# Reading an Aromatic Patch with an Acidic Rim: A Two-Helix Minibinder on a DUF4304 Protein

The target is a bacterial DUF4304 domain-containing protein, a member of a family named for its unknown function. Structures and outcomes here are all computed; nothing has been measured at the bench.

Target sequence: MTLCSDTSQGEHLTIPRKKAIPDEVREEVERIVSKFNRKMFRNSGIAYSTQYKGKYLYLKRNEHGKPGPICRLTYTGEMDAWEFAIYKYSANGYDPDEWFFPGVNKVDGTIKGAMLAGLEAYPV

Starting binder sequence: SDYSYRLLKKMLKAIDLENERQLERFRDFLESIKGRSERFKELADELFEALEKGATYEELYRILERYE

In silico complex, binder last:
Amino acid sequence: MTLCSDTSQGEHLTIPRKKAIPDEVREEVERIVSKFNRKMFRNSGIAYSTQYKGKYLYLKRNEHGKPGPICRLTYTGEMDAWEFAIYKYSANGYDPDEWFFPGVNKVDGTIKGAMLAGLEAYPV
Amino acid sequence: SDYSYRLLKKMLKAIDLENERQLERFRDFLESIKGRSERFKELADELFEALEKGATYEELYRILERYE
């Protein structure tokens, strides 16, 4: 009698909604971002932060308490195949077709590559 | 992996071949990928030569397709 107090048939028929970015992937992303922040910024009041919405990962950079958008990544199922869209202040949004910015050569499908690209496109 | 190849295709689809700033950025990207493999070195060299000769989009895409 120790299963969930609800109907067992409801439990069997109800499949939890699968997150578009699984928890284990989010954990790996957080490790990568944390390491990058320590190595590159050394507690300087500057850090990348993450926001997850559906299949999207938004990388923002906090500069002395002032967050700013940098790029949006799209999970495609692999940690080395993230789609990339740079934030454009002129458009007040992310542009998946904009490729002619400083740092595009750092875009390689990885989270680290995206942060390097963002650092070059939007220097601290 | 073929991520850089797919990115190169996206850049070619988006580029304005009459925009000198975009062309210079595109050339910088080509230079940056030469060291990633012999395949990318050959591809970049072919694209550099084609651009120098005033290649059309179709000619550039044809070069890309040979390396797919």

The site poses a mixed chemical problem. Target residues Trp82, Trp99, Phe100 and Phe101 offer broad aromatic surface, which rewards burial. Around them lie acidic residues, including Asp97 and Asp108, and the polar Asn105. A binder must cover the greasy part without leaving polar groups poorly matched.

The starting design is a 68-residue minibinder that uses two helices. On helix 1, Tyr3 reaches Ala81, Trp82, Val107, Asp108 and Gly109, and its side chain hydrogen-bonds to the backbone of Trp82. Leu7, Lys10 and Met11 cover Trp99, with Met11 also meeting Phe100. On helix 2, Gln22 and Arg25 lie against Phe100, while Phe29, Ser32 and Arg36 work around Asn105. Each variant below is compared with the incumbent, the best design so far.

## Arg25Tyr

Arg25 sits on binder helix 2, where it contacts target residues Phe100, Phe101 and Pro102. The mutation swaps a long, charged side chain for an aromatic one.

Predicted affinity is essentially unchanged, and the starting design remains the incumbent. Tyr25 touches the same three residues, although Ser32 loses its contact with Asn105. An aromatic ring probably suits this greasy surface about as well as the arginine does.

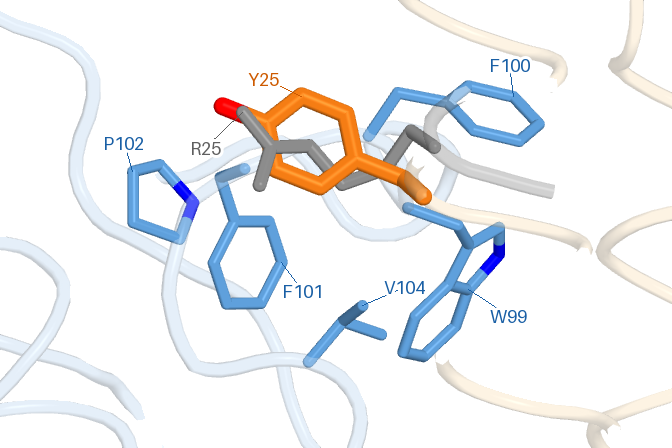
Close-up of Arg25Tyr, with the old side chain in gray, the new one in orange, and target residues Trp99, Phe100, Phe101, Pro102 and Val104 in blue. Here and below, any dashes link polar atoms that lie close in one sampled model; the discussion ignores those that don't recur across predictions.

## Gln22His

Gln22, also on helix 2, rests on the target's Phe100. Histidine replaces its flexible amide with an aromatic ring.

The model sees no real difference in binding, so the incumbent stays as it was. His22 still lies against Phe100. Both side chains are polar and of moderate size, which may be why the exchange is neutral.

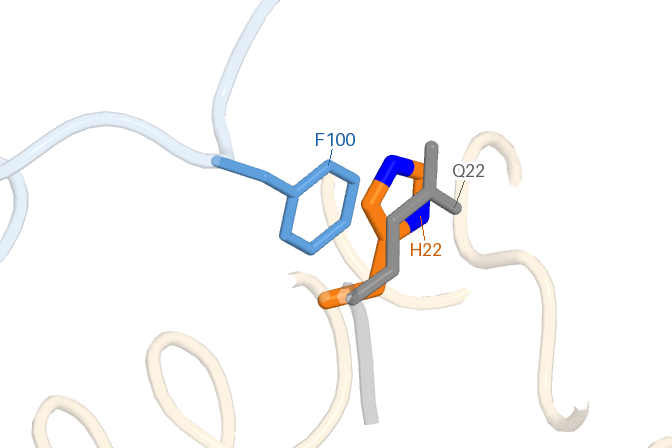
Close-up of Gln22His beside target residue Phe100.

## Ser32Ala

Further along helix 2, Ser32 meets the target's Asn105. The mutation removes a hydroxyl group and leaves a small methyl side chain.

It is predicted to strengthen binding, and Ser32Ala is carried forward into a new incumbent. Ala32 keeps the contact with Asn105. Nearby, Asp28 now touches Asn105, and Arg36 reaches Asp108 and gains a side-chain hydrogen bond to the backbone of Val107. Arg25 loses Pro102, and Phe29 loses Asn105. A plausible reading is that the smaller, nonpolar residue lets the helix settle with Arg36 better engaged.

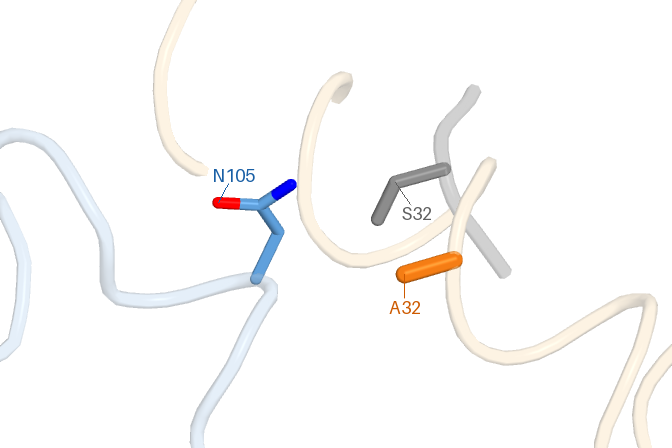
Close-up of Ser32Ala beside target residue Asn105.

## Ala14Arg with Gln22His

This variant joins two mutations. Ala14, near the end of helix 1, touches Phe100, as does Gln22 on helix 2. The first change introduces a long, positively charged side chain; the second is the histidine already seen on the starting design.

Together they bring a predicted gain, and both are carried forward. Arg14 now contacts Asp97 instead of Phe100, while His22 stays on Phe100. Opposite charges at Arg14 and Asp97 offer a likely reason. Because Gln22His alone was neutral, Arg14 is the likelier contributor, but that earlier comparison lacked Ser32Ala, so the assignment is tentative.

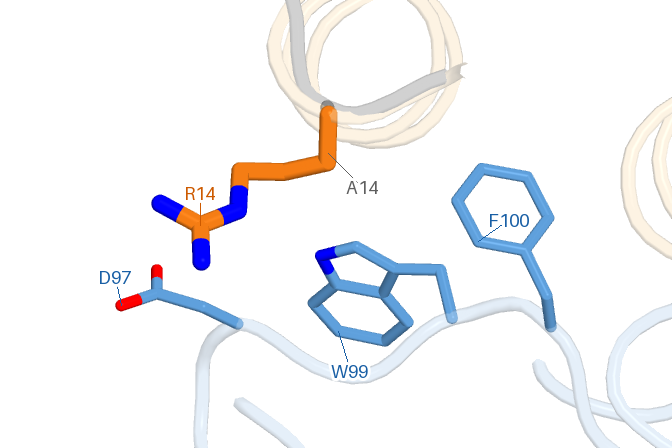
Close-up of Ala14Arg with target residues Asp97, Trp99 and Phe100.

## Tyr3Asn with Met11Gln

Both mutations fall on helix 1. Tyr3 spans Ala81, Trp82, Val107, Asp108 and Gly109 and hydrogen-bonds to the Trp82 backbone. Met11 contacts Trp99, Phe100 and Val104. Each is replaced by a polar amide side chain.

The pair is predicted to destabilize the complex severely, and the incumbent is retained. The model does not settle on a reliable placement for the variant, so no new contacts can be assigned. Losing an aromatic and a hydrophobic side chain together plausibly strips away burial, but this variant cannot divide the blame.

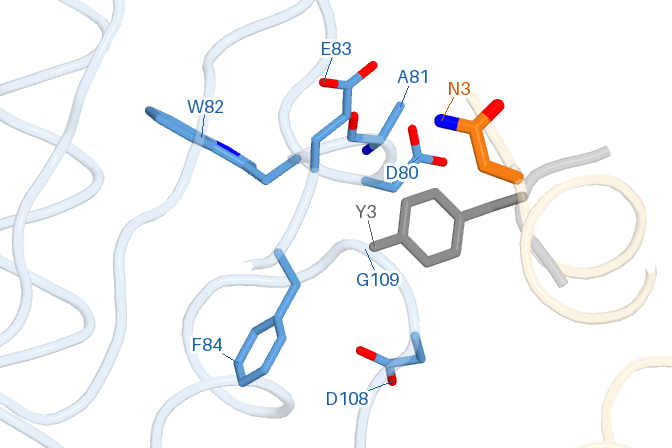
Close-up of Tyr3Asn, with the variant laid onto the earlier design's pose, near target residues Asp80, Ala81, Trp82, Glu83, Phe84, Asp108 and Gly109.

## Tyr3Arg with Ile15Lys

Here Tyr3, with the same broad set of contacts, becomes arginine. Ile15, in the loop after helix 1, touches Phe100 and becomes lysine. Both mutations add positive charge.

A large predicted loss follows, leaving the incumbent in place. Again the computed arrangement is too uncertain to read contacts from. Nearby acidic residues might seem to invite positive charge, yet that apparently does not make up for the lost tyrosine and isoleucine. How much each position contributes remains open.

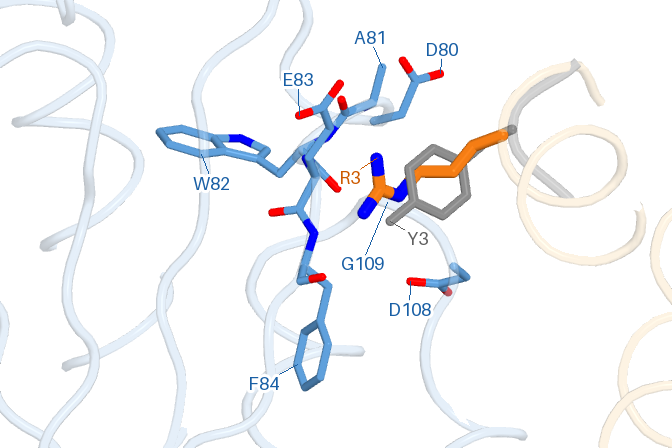
Close-up of Tyr3Arg, with the variant laid onto the earlier design's pose, near target residues Asp80, Ala81, Trp82, Glu83, Phe84, Asp108 and Gly109.

## Arg6Lys

Arg6 on helix 1 sits at the margin, making only slight contact with the target's Ala81. Lysine preserves the positive charge on a different head group.

Predicted affinity holds level, and the incumbent does not change. Lys6 makes no lasting contact with the target. Since the original contact was marginal and the charge is kept, little was probably at stake.

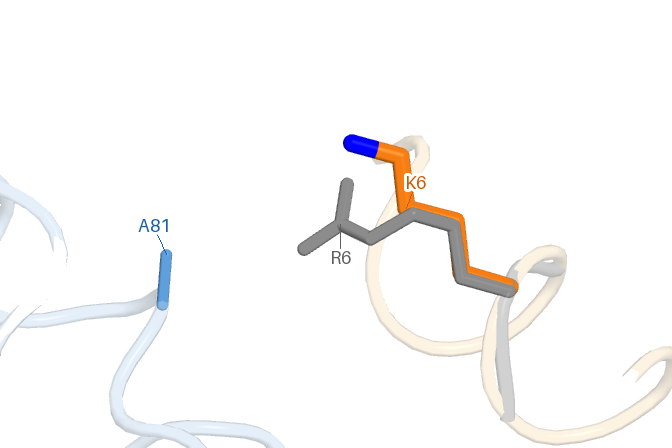
Close-up of Arg6Lys beside target residue Ala81.

## Tyr3Gly

This single mutation removes the whole side chain of Tyr3, and with it the means to contact Ala81, Trp82, Val107, Asp108 and Gly109 or to hydrogen-bond to the Trp82 backbone.

Binding is predicted to weaken drastically; the incumbent stands. Gly3 keeps no stable contact with the target. With no other mutation present, the computed loss can be tied to position 3, most likely because the aromatic bulk and its hydrogen bond disappear together.

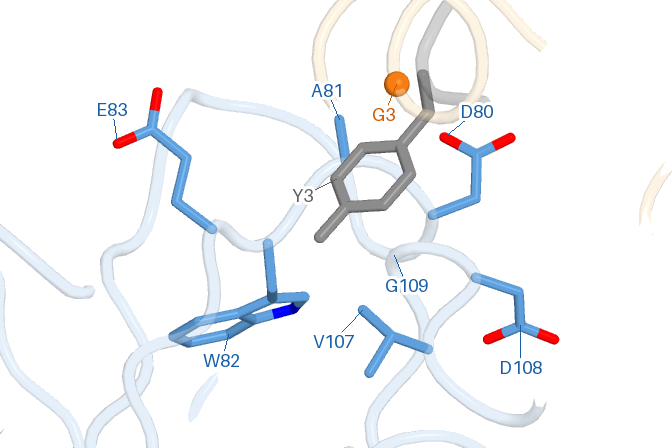
Close-up of Tyr3Gly near target residues Asp80, Ala81, Trp82, Glu83, Val107, Asp108 and Gly109.

## Met11His

Met11 faces Trp99, Phe100 and Val104 from helix 1. Histidine is aromatic but more polar.

The variant is predicted to weaken binding, a plain step down, and is not adopted. His11 retains only Trp99. Arg14 picks up Phe100, while Tyr3 loses Val107. The more polar ring is probably a poorer match for this hydrophobic pocket than methionine.

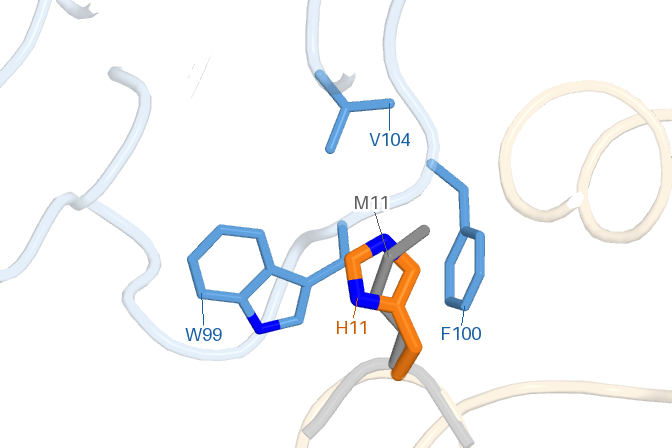
Close-up of Met11His with target residues Trp99, Phe100 and Val104.

## Arg25Tyr on the Updated Background

The earlier mutation returns, now alongside Ala32, Arg14 and His22. In this incumbent, Arg25 contacts Phe100, Phe101 and Val104.

Once more the predicted affinity barely moves, and arginine is kept. Tyr25 touches Phe100, Phe101 and Pro102, trading Val104 for Pro102. Both versions cover the two phenylalanines, which may explain why the model finds them equivalent.

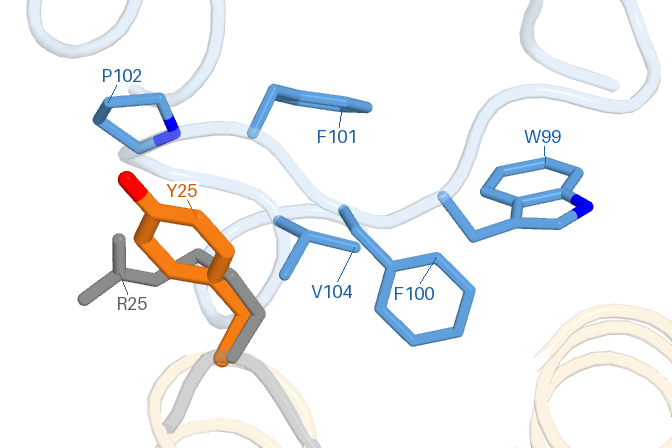
Close-up of Arg25Tyr on the updated background with target residues Trp99, Phe100, Phe101, Pro102 and Val104.

## His22Met

His22 lies on Phe100. Methionine offers a flexible, hydrophobic alternative.

This is predicted to be neutral, and the incumbent keeps His22. Met22 holds the Phe100 contact, and Arg14 now touches Phe100 as well. That extra contact brings no visible predicted benefit. Position 22 seems able to cover Phe100 with quite different side chains.

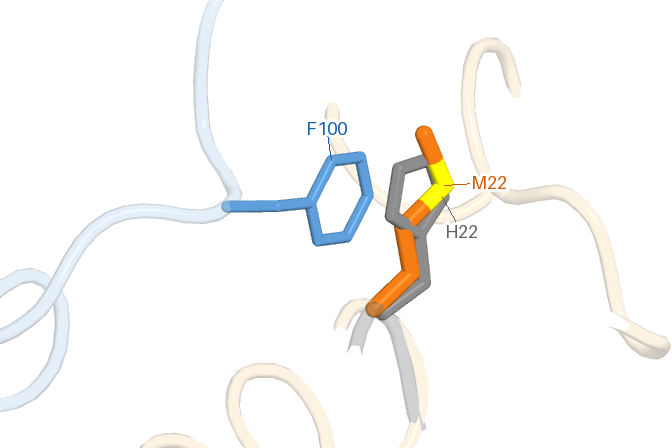
Close-up of His22Met beside target residue Phe100.

## Lys10Ile

Lys10 on helix 1 rests against Trp99. Isoleucine keeps some bulk but discards the positive charge.

The mutation brings a large predicted loss, so Lys10 stays. Ile10 still contacts Trp99, and Arg14 gains Phe100, so the contacts alone do not explain the drop. Loss of positive charge beside an electron-rich aromatic ring is one possible cause.

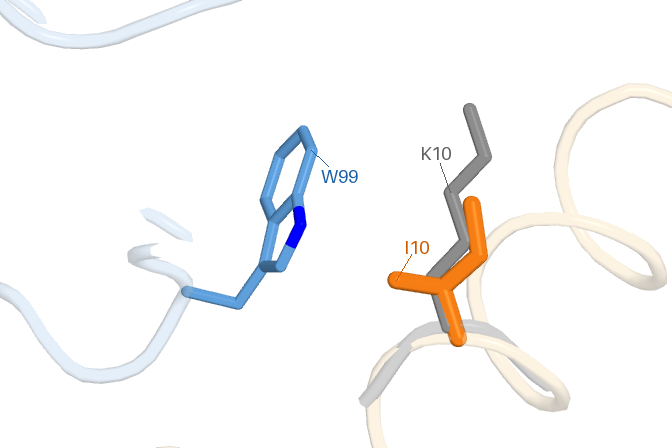
Close-up of Lys10Ile beside target residue Trp99.

## Tyr3Leu with Leu7Met

Two helix 1 residues change together. Tyr3 makes its wide set of contacts and its hydrogen bond to the Trp82 backbone; Leu7 touches Trp99 and Val107. Both replacements are hydrophobic.

Predicted affinity is far lower, and neither mutation is kept. Leu3 retains only Asp108, whereas Met7 preserves both of Leu7's contacts; Met11 also loses Val104. Leucine is hydrophobic but lacks tyrosine's ring and hydroxyl, a likely handicap here. The pairing still prevents a clean assignment.

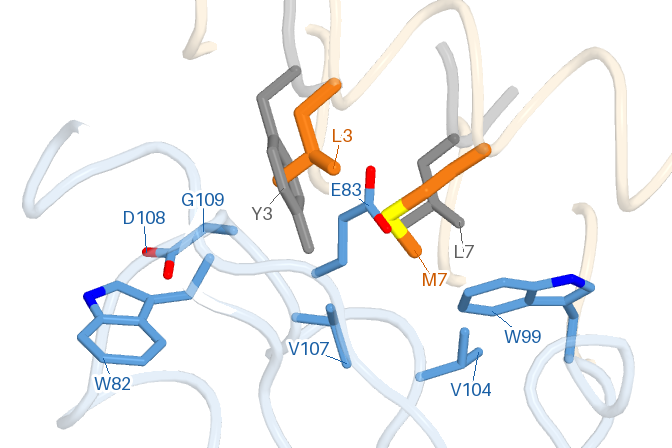
Close-up of Tyr3Leu and Leu7Met with target residues Trp82, Glu83, Trp99, Val104, Val107, Asp108 and Gly109.

## Arg14Gln with His22Phe

Arg14 contacts Asp97, and His22 contacts Phe100. The variant makes position 14 neutral and position 22 more hydrophobic.

The combination is predicted to weaken binding greatly, and the incumbent is unchanged. Gln14 shifts to Phe100 and gives up Asp97; Phe22 remains on Phe100. Losing the charge opposite Asp97 fits the result, but Phe22 was not tested alone and may share responsibility.

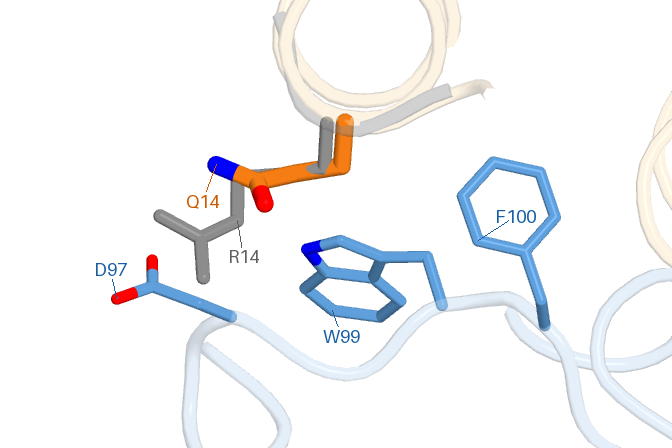
Close-up of Arg14Gln with target residues Asp97, Trp99 and Phe100.

## Phe29Ile

Phe29 on helix 2 makes only light contact with Val104, Asn105 and Val107. Isoleucine is smaller and not aromatic.

A plain predicted loss results, and Phe29 is retained. Ile29 does sit against Asn105, and Arg14 gains Phe100. Yet Ala32 loses Asn105, and Arg36 loses its hydrogen bonds to the backbones of Asn105 and Val107. The smaller side chain may support the surrounding helix less well, so the damage appears mainly at its neighbors.

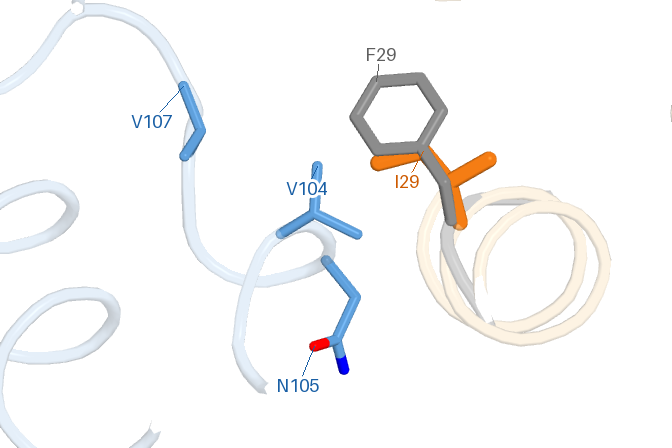
Close-up of Phe29Ile with target residues Val104, Asn105 and Val107.

## Arg14Asn with Arg25Glu

Two arginines change at once: Arg14, which contacts Asp97, and Arg25, which contacts Phe100, Phe101 and Val104. One becomes neutral, the other acidic.

The model predicts a severe loss, and both arginines remain. Asn14 still touches Asp97, and Glu25 still covers the two phenylalanines but not Val104. Elsewhere, Asp28 loses Asn105, and Arg36 loses Asp108 and its hydrogen bond to the Val107 backbone. Removing positive charge near an acidic rim is a reasonable explanation, though the two effects cannot be separated.

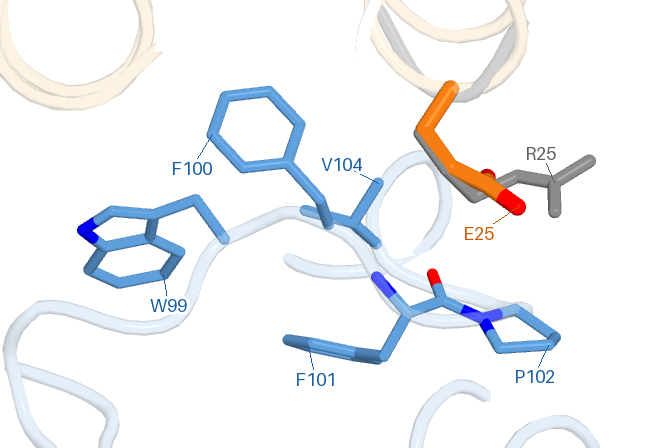
Close-up of Arg25Glu with target residues Trp99, Phe100, Phe101, Pro102 and Val104.

## Met11Ile

Met11 again starts from contacts with Trp99, Phe100 and Val104. Isoleucine is branched but likewise hydrophobic.

The predicted result is a tie, and methionine remains. Ile11 keeps Trp99 and Phe100 but drops Val104, while Arg14 gains Phe100. Unlike histidine, isoleucine preserves the nonpolar character of this position, which probably accounts for its tolerance.

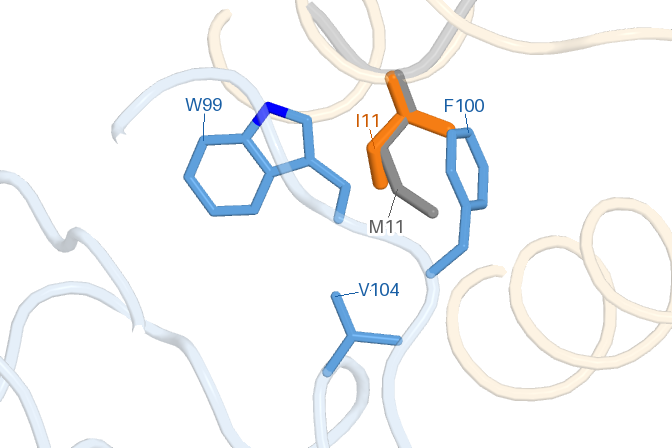
Close-up of Met11Ile with target residues Trp99, Phe100 and Val104.

## The Final Design

The overall best design carries Ala14Arg, Gln22His and Ser32Ala. Its predicted affinity is far higher than that of the starting design.

Final binder sequence: SDYSYRLLKKMLKRIDLENERHLERFRDFLEAIKGRSERFKELADELFEALEKGATYEELYRILERYE

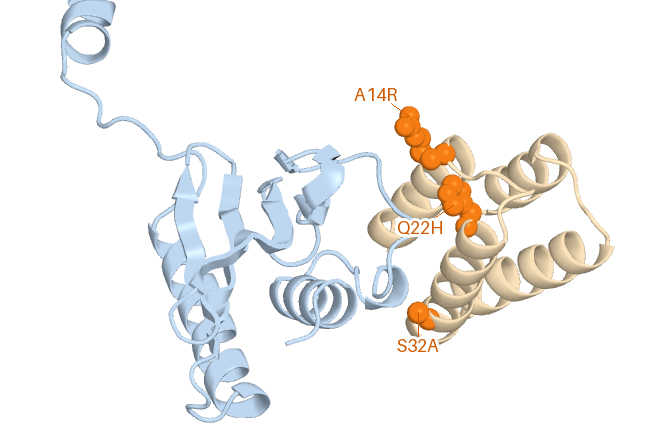
The whole final complex, with the target in pale blue, the binder in pale orange, and the side chains that differ from the start as orange spheres.

## What This Target Wants from a Binder

The predictions favor tyrosine at position 3 above all. Its ring and hydroxyl serve the region around Trp82 and Asp108, and every replacement tried there accompanies a large predicted loss. Only the glycine variant isolates the effect; asparagine, arginine and leucine came with partners.

Around Trp99 and Phe100, position 11 should be hydrophobic: methionine and isoleucine are predicted to be equivalent, while histidine is worse. Position 10 favors lysine over isoleucine, a reminder that keeping a contact does not guarantee keeping predicted affinity. Leu7 and Ile15 also touch this surface, but their replacements were tested only alongside changes to Tyr3.

Near Asp97, a positive charge at position 14 looks useful, with the caution that every mutation there came with another. Position 22 tolerates glutamine, histidine or methionine against Phe100. Position 25 accepts arginine or tyrosine; glutamate is best avoided, though its only test was paired.

Around Asn105, the predictions favor a small alanine at position 32 and an aromatic phenylalanine at position 29. Both choices accompany better engagement by Arg36, which was never itself mutated. Position 6 matters little in the one exchange tried. The broad lesson is to cover the aromatic patch, place positive charge near the acidic rim, and judge a mutation by its neighbors' contacts as well as its own.